Designing a minibinder for a charged helical surface

An aspartate flanked by arginines and a lysine stands out on one helix of our target, a bacterial nucleotide modification associated domain-containing protein. The binder is an 87-residue miniprotein that meets this mostly helical surface with its strands and loops.

Target sequence: MKKINEDKMTFMQDILGIQTDMGVEMLRAACECVQLFDTKQLDYGSSNIALGGEMGIAVRLQDKVSRMRNLLLKELKGDANVNHESLEDTFKDAANYGMIGLILKRGLWK

Starting binder: MKVIVDVVLNAVDKKGNLVQVEREEVVEKEDIEEAKEEAVEEAKELAIEYFGIDEDSESGEVIKEEDEYYFEGEYNASFFIDVFEKN

The structures and binding effects described here all come from computation, not measurement. Each mutant is built on the template, meaning the best design so far, and compared with it. Replacements are always in the binder.

1. Suppose I introduce p.Ile63Tyr + p.Glu65Met. What happens to binding? Prediction: it stays about the same, so the template is unchanged. On binder strand 3, Ile63 rests against the target's Asn48, while tyrosine also hydrogen bonds to it and reaches target Tyr44. Met65 lies against target Tyr44 and Ile49, but gives up the glutamate's hydrogen bond to Asn48 and salt bridge to Arg60. Binder Glu66 and Tyr70 also lose contacts. Gains and losses may simply cancel.

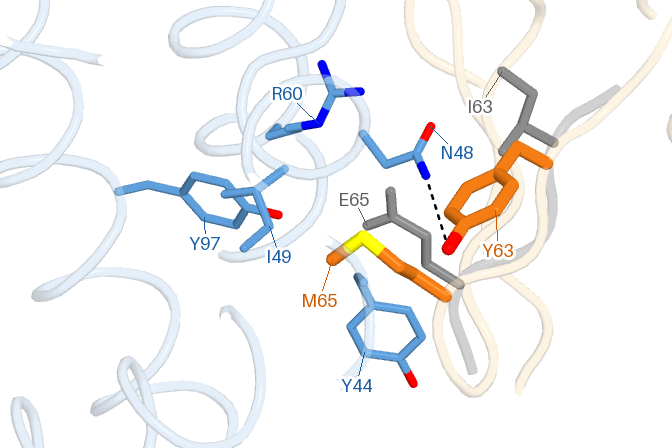
The p.Ile63Tyr + p.Glu65Met replacements near target Tyr44, Asn48, Ile49 and Arg60, with old side chains gray, new ones orange and target residues blue. These views use one predicted model apiece and draw its polar contacts as dashes; the text follows the consensus of the predictions, so the two can differ.

2. Does p.Phe84Trp favour binding or disfavour it? Prediction: it strongly disfavours it, and Phe84 stays. This strand 5 phenylalanine nestles among the target's Leu71, Lys74, Ala80 and Val82, a largely nonpolar patch well suited to an aromatic ring. With tryptophan, the binder cannot be placed reliably on the target. The larger ring may not fit, though there are no trustworthy new contacts to confirm that.

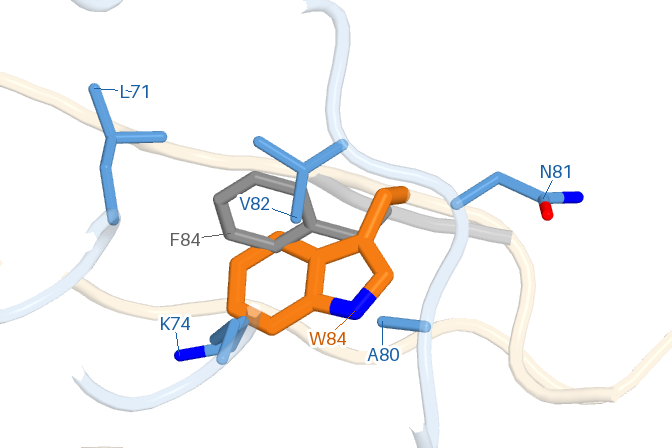
The p.Phe84Trp mutant laid onto the template's pose, beside target Leu71, Lys74, Ala80 and Val82.

3. Before p.Ser78Ala goes on an order sheet, does it hurt binding? Prediction: yes, binding suffers, and the serine is retained. On strand 5, Ser78 hydrogen bonds to the target's Asp63, the aspartate among the basic residues. Alanine still touches Asp63 but has no hydroxyl to offer its carboxylate, which probably explains the cost. The hydrogen bond from binder Tyr70 to target Arg60 also disappears.

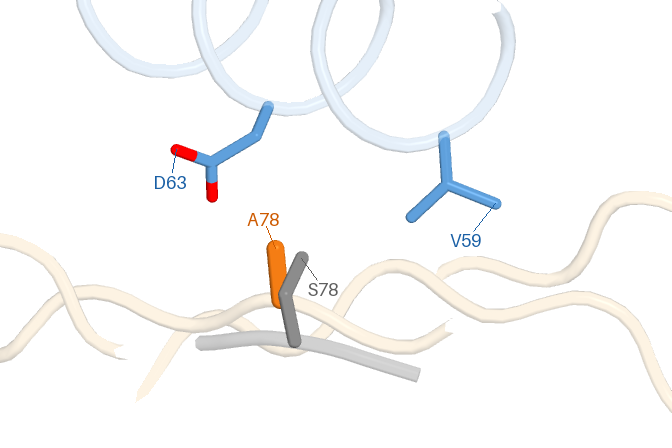
The p.Ser78Ala replacement with target Val59 and Asp63.

4. Should I expect p.Val7Ile to leave binding intact, or change it? Prediction: it changes for the better, and Ile7 joins the template. Neither valine nor isoleucine at this strand 1 position makes a lasting contact with the target, so the contacts do not explain the gain. One possibility is that the extra carbon improves packing within the binder.

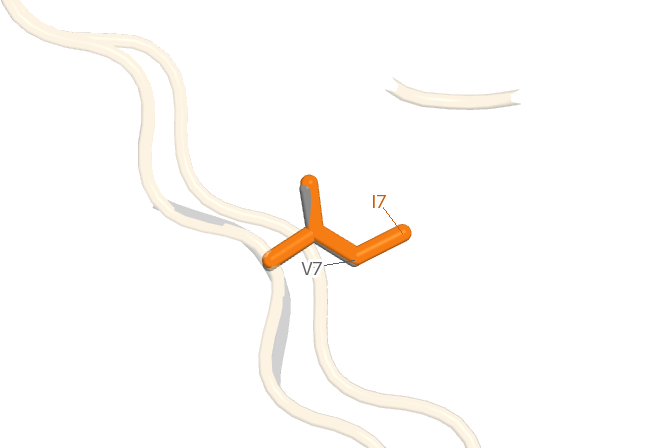
The p.Val7Ile replacement, with no target residue close enough to draw.

5. If I introduce p.Asn10Met + p.Phe80Tyr, what happens to binding? Prediction: it decreases sharply, and neither replacement is kept. On strand 1, Asn10 hydrogen bonds to target Gln62 and Asp63, whereas methionine only leans on Val59 and Gln62. On strand 5, Tyr80 preserves the phenylalanine's contacts with target Asp63, Ser66 and Arg67, adding hydrogen bonds to Asn70 and the Arg67 backbone. Binder Glu68 gains contacts with target Lys64 and Tyr97 but loses its salt bridge to Arg67. The lost polar interactions may outweigh the new ones, but neither replacement can be blamed separately.

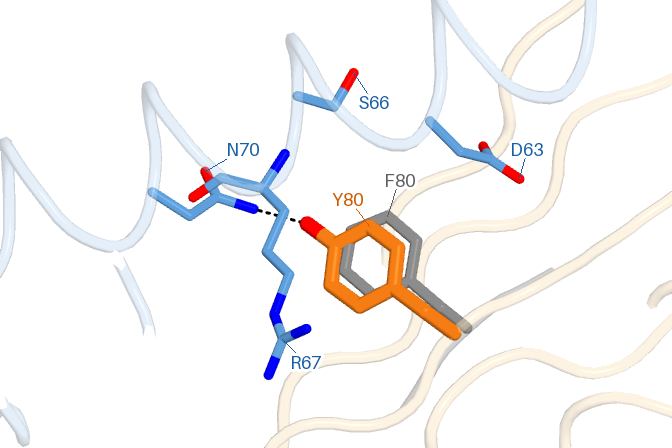
The p.Phe80Tyr replacement with target Asp63, Ser66, Arg67 and Asn70.

6. Is binding favoured or disfavoured by p.Glu68Asp? Prediction: it is favoured, and Asp68 is carried forward. Both acids at this strand 4 position form salt bridges with the target's Lys64 and Arg67. Glutamate also lies near the negative charge of target Asp63, while the shorter aspartate lies near target Asp93 instead. Less repulsion from Asp63 is a plausible but incomplete explanation, since a like-charge neighbour remains and binder Glu65 and Tyr70 lose hydrogen bonds to target Asn48 and Arg60, respectively.

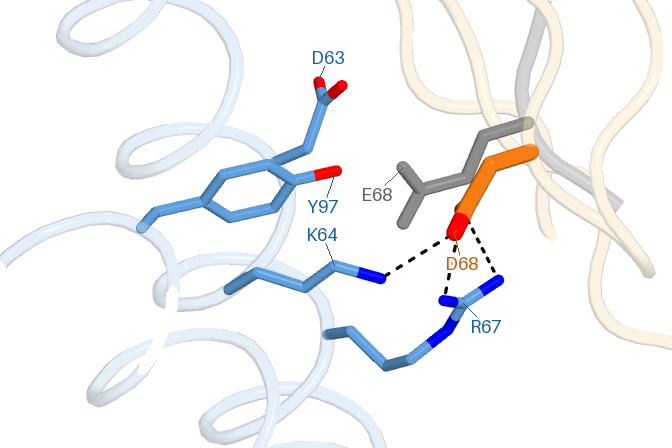
The p.Glu68Asp replacement among target Asp63, Lys64, Arg67 and Tyr97.

7. Before p.Asn76Gln is ordered, does it harm binding? Prediction: yes, severely, so the template stands. Asn76 sits in a binder loop that only grazes the target's Met55, Gly56 and Val59. Glutamine carries the same amide one carbon further out, and the mutant has no dependable bound arrangement. Such faint original contacts do not account for so large an effect.

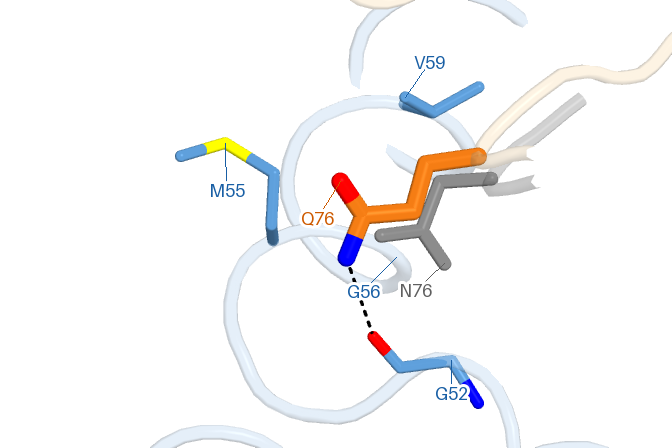
The p.Asn76Gln replacement near target Gly52, Met55, Gly56 and Val59.

8. Will p.Tyr70Asp + p.Ile81Gln leave binding intact, or change it? Prediction: it changes greatly for the worse, and the pair is dropped. Tyr70 on strand 4 lies against target Arg60 and hydrogen bonds to target Tyr97, while Ile81 on strand 5 just brushes target Arg67. How the mutant would sit is uncertain. Losing the aromatic contact could matter, as could making a nonpolar strand position polar, and this mutant cannot separate the two.

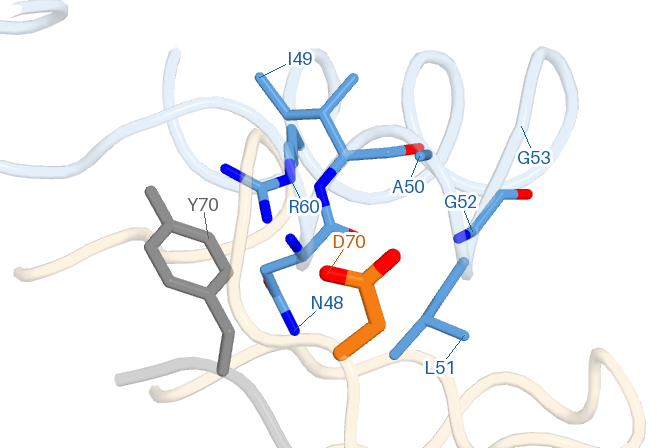
The p.Tyr70Asp replacement, with the mutant laid onto the template's pose, near target Asn48, Leu51, Gly52 and Arg60.

9. Say I introduce p.Asn10Asp. What does binding do? Prediction: it decreases, and Asn10 remains. Aspartate keeps the hydrogen bond to target Gln62 and makes one to the backbone of target Asp63, but also brings a negative charge close to that residue's carboxylate. The neutral amide probably suits this spot because it can donate hydrogen bonds without repulsion, and the methionine of mutant 5 cannot donate them either.

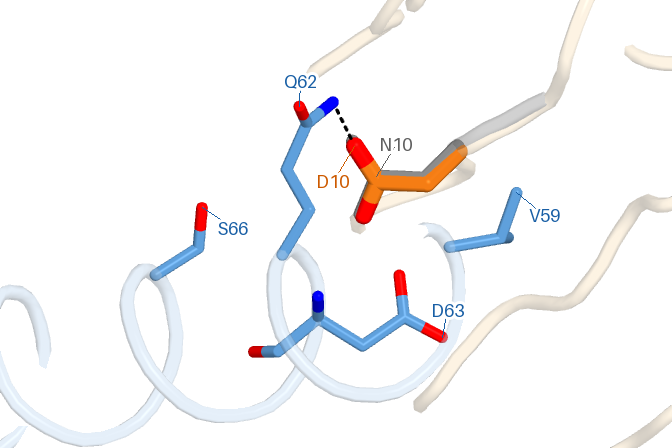
The p.Asn10Asp replacement with target Val59, Gln62, Asp63 and Ser66.

10. Does p.Phe80Leu work for binding or against it? Prediction: heavily against it, so Phe80 is retained. The ring spans target Asp63, Ser66 and Arg67, while leucine misses Ser66. Elsewhere, some new contacts form, but binder Glu22 loses its hydrogen bond to target Asn70 and binder Phe84 parts from target Val82. A broad, flat ring seems to seat the sheet on this helix better than a branched side chain.

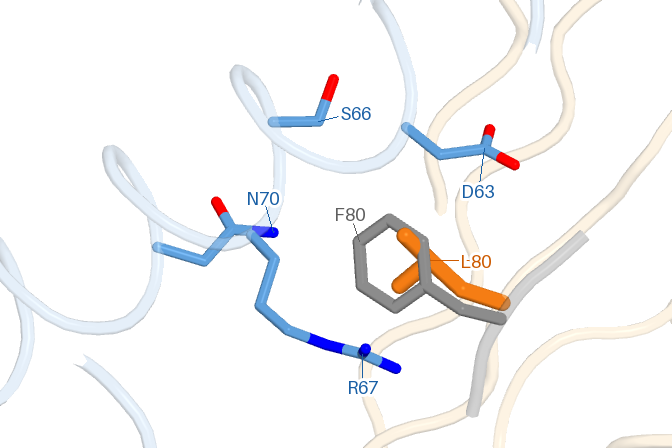
The p.Phe80Leu replacement beside target Asp63, Ser66, Arg67 and Asn70.

11. Before p.Phe71Leu goes on an order sheet, is there a cost to binding? Prediction: yes, a large one, and the template keeps Phe71. This strand 4 residue has only a glancing contact with target Asn48, yet the leucine mutant finds no convincing position on the target. The interface offers little explanation, although the ring may support the binder's own fold.

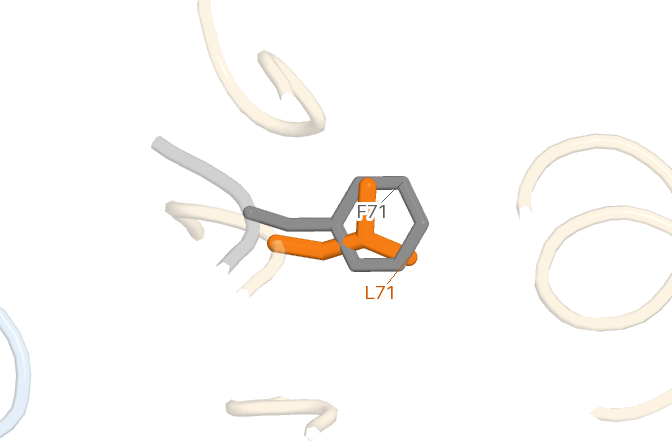
The p.Phe71Leu replacement, with no target residue near enough to be shown.

12. Should I expect binding to be unchanged by p.Val12Asn? Prediction: no, it becomes much worse, and Val12 stays. On strand 1, valine covers the target's nonpolar Met55 and Val59, while asparagine touches only Met55. Other contacts shift too: target Asn70, for example, hydrogen bonds to binder Asp6 instead of Glu22. A polar amide is probably a poor partner for this greasy patch.

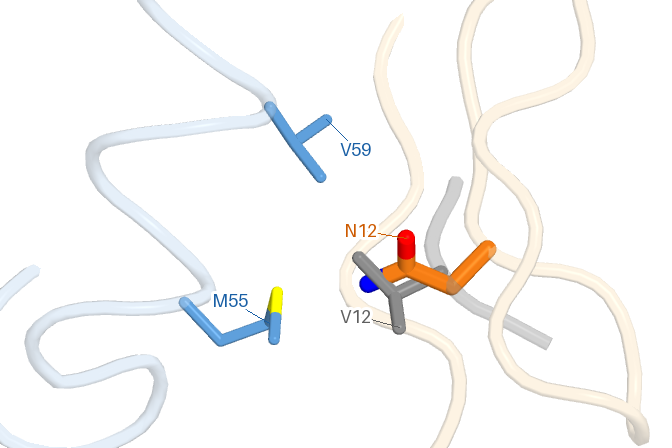
The p.Val12Asn replacement with target Met55 and Val59.

13. What happens to binding if I introduce p.Ser78Trp? Prediction: it falls steeply, and the replacement is discarded. The small serine that hydrogen bonds to target Asp63 gives way to a bulky indole, and no reliable complex emerges. Crowding is a likely cause. Taken with the alanine mutant, this suggests that the position needs both small size and a hydrogen bond donor.

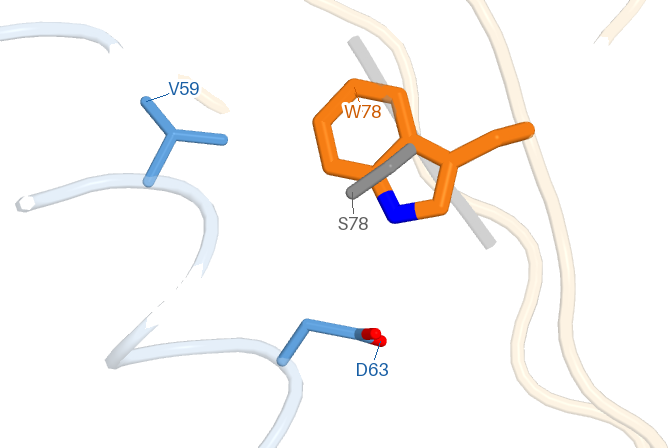
The p.Ser78Trp replacement next to target Val59 and Asp63.

14. Does p.Glu85Gln + p.Lys86Leu favour binding or disfavour it? Prediction: neither, it seems, and the template is unchanged. Binder residue 85, on strand 5, hydrogen bonds backbone to backbone with target Asn81 whichever side chain it carries. Loop residue 86 only skims target Asp79, as lysine or leucine. Binder Asn87 gains a hydrogen bond to the Asn81 backbone, while binder Phe84 loses touch with target Ala80. The tolerance probably reflects how little either replaced side chain engages the target.

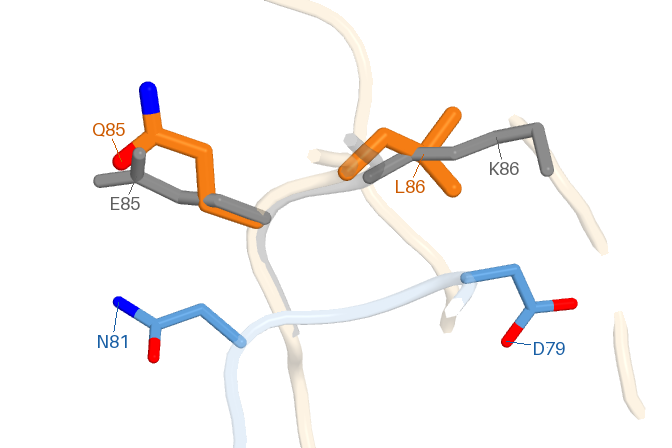
The p.Glu85Gln + p.Lys86Leu replacements near target Asp79 and Asn81.

15. Before p.Ala11Lys + p.Asn76Gln is ordered, does it hurt binding? Prediction: no, it actually helps, and both replacements enter the template. Where Asn76 only grazes the target, Gln76 settles against Gly52 and Met55 and hydrogen bonds to the Gly52 backbone, apparently using its extra reach. Yet the same replacement alone, on the same template, fares far worse in mutant 7, so Lys11 makes the difference between these two mutants. The contacts do not show how, since alanine and lysine at this strand 1 position both scarcely reach target Val59. Lys11 by itself is untested.

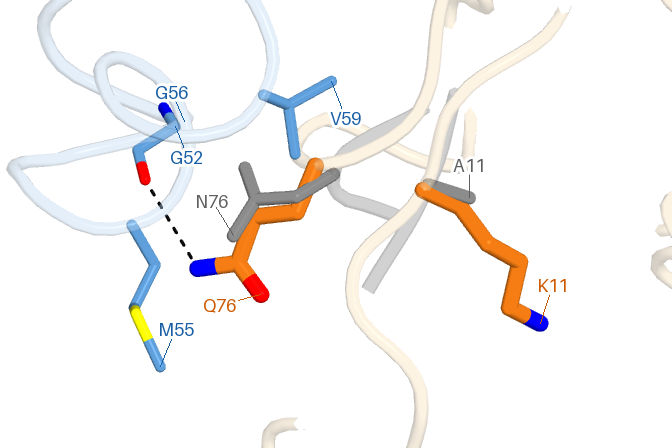
The p.Ala11Lys + p.Asn76Gln replacements with target Gly52, Met55, Gly56 and Val59.

16. Should p.Tyr70Arg leave binding intact, or change it? Prediction: it changes for the worse, so Tyr70 stays. Arginine still rests on target Arg60 and gains a salt bridge to target Asp63, but sets a positive charge beside Arg60 and forfeits the hydrogen bond to target Tyr97. Binder Glu66 and Asp68 also pick up like-charge neighbours, and binder Ile4, Leu18 and Glu65 lose packing contacts. These costs appear to exceed the salt bridge's value.

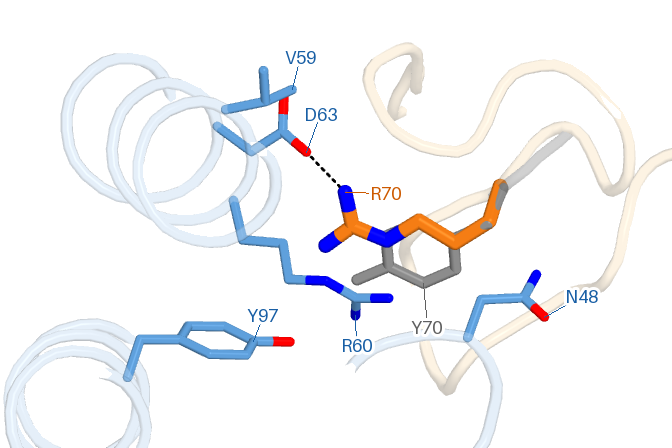
The p.Tyr70Arg replacement among target Val59, Arg60, Asp63 and Tyr97.

The best design overall is mutant 15, which carries p.Val7Ile + p.Ala11Lys + p.Glu68Asp + p.Asn76Gln. It is predicted to bind far better than the starting design, and its interface is modelled with confidence.

Final binder: MKVIVDIVLNKVDKKGNLVQVEREEVVEKEDIEEAKEEAVEEAKELAIEYFGIDEDSESGEVIKEEDDYYFEGEYQASFFIDVFEKN

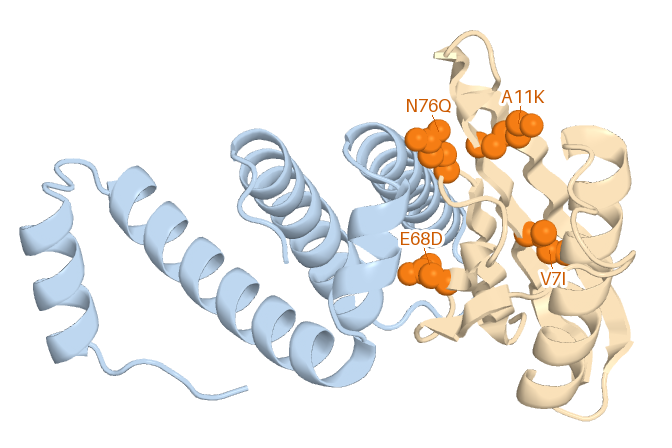
The final complex, with the target pale blue, the binder pale orange and side chains that differ from the start as orange spheres.

So what does this target want from a binder? Around target Asp63, the predictions favour neutral hydrogen bond donors, the binder's Asn10 and small Ser78. The neighbouring target Lys64 and Arg67 call for an acid at binder position 68, preferably the shorter aspartate. Binder Tyr70, Phe80 and Phe84 supply aromatic packing, and Val12 gives the target's Met55 and Val59 a nonpolar partner. Binder Gln76 reaches the backbone of target Gly52 but is favoured only alongside Lys11. The binder's Ile7 and Phe71 are worth keeping despite little or no target contact, while positions 63, 65, 85 and 86 tolerate the pairs tried.

The predictions argue against an acid at binder position 10, arginine at 70, a polar amide at 12, leucine in place of the rings at 71 or 80, and tryptophan's bulk at 78 or 84.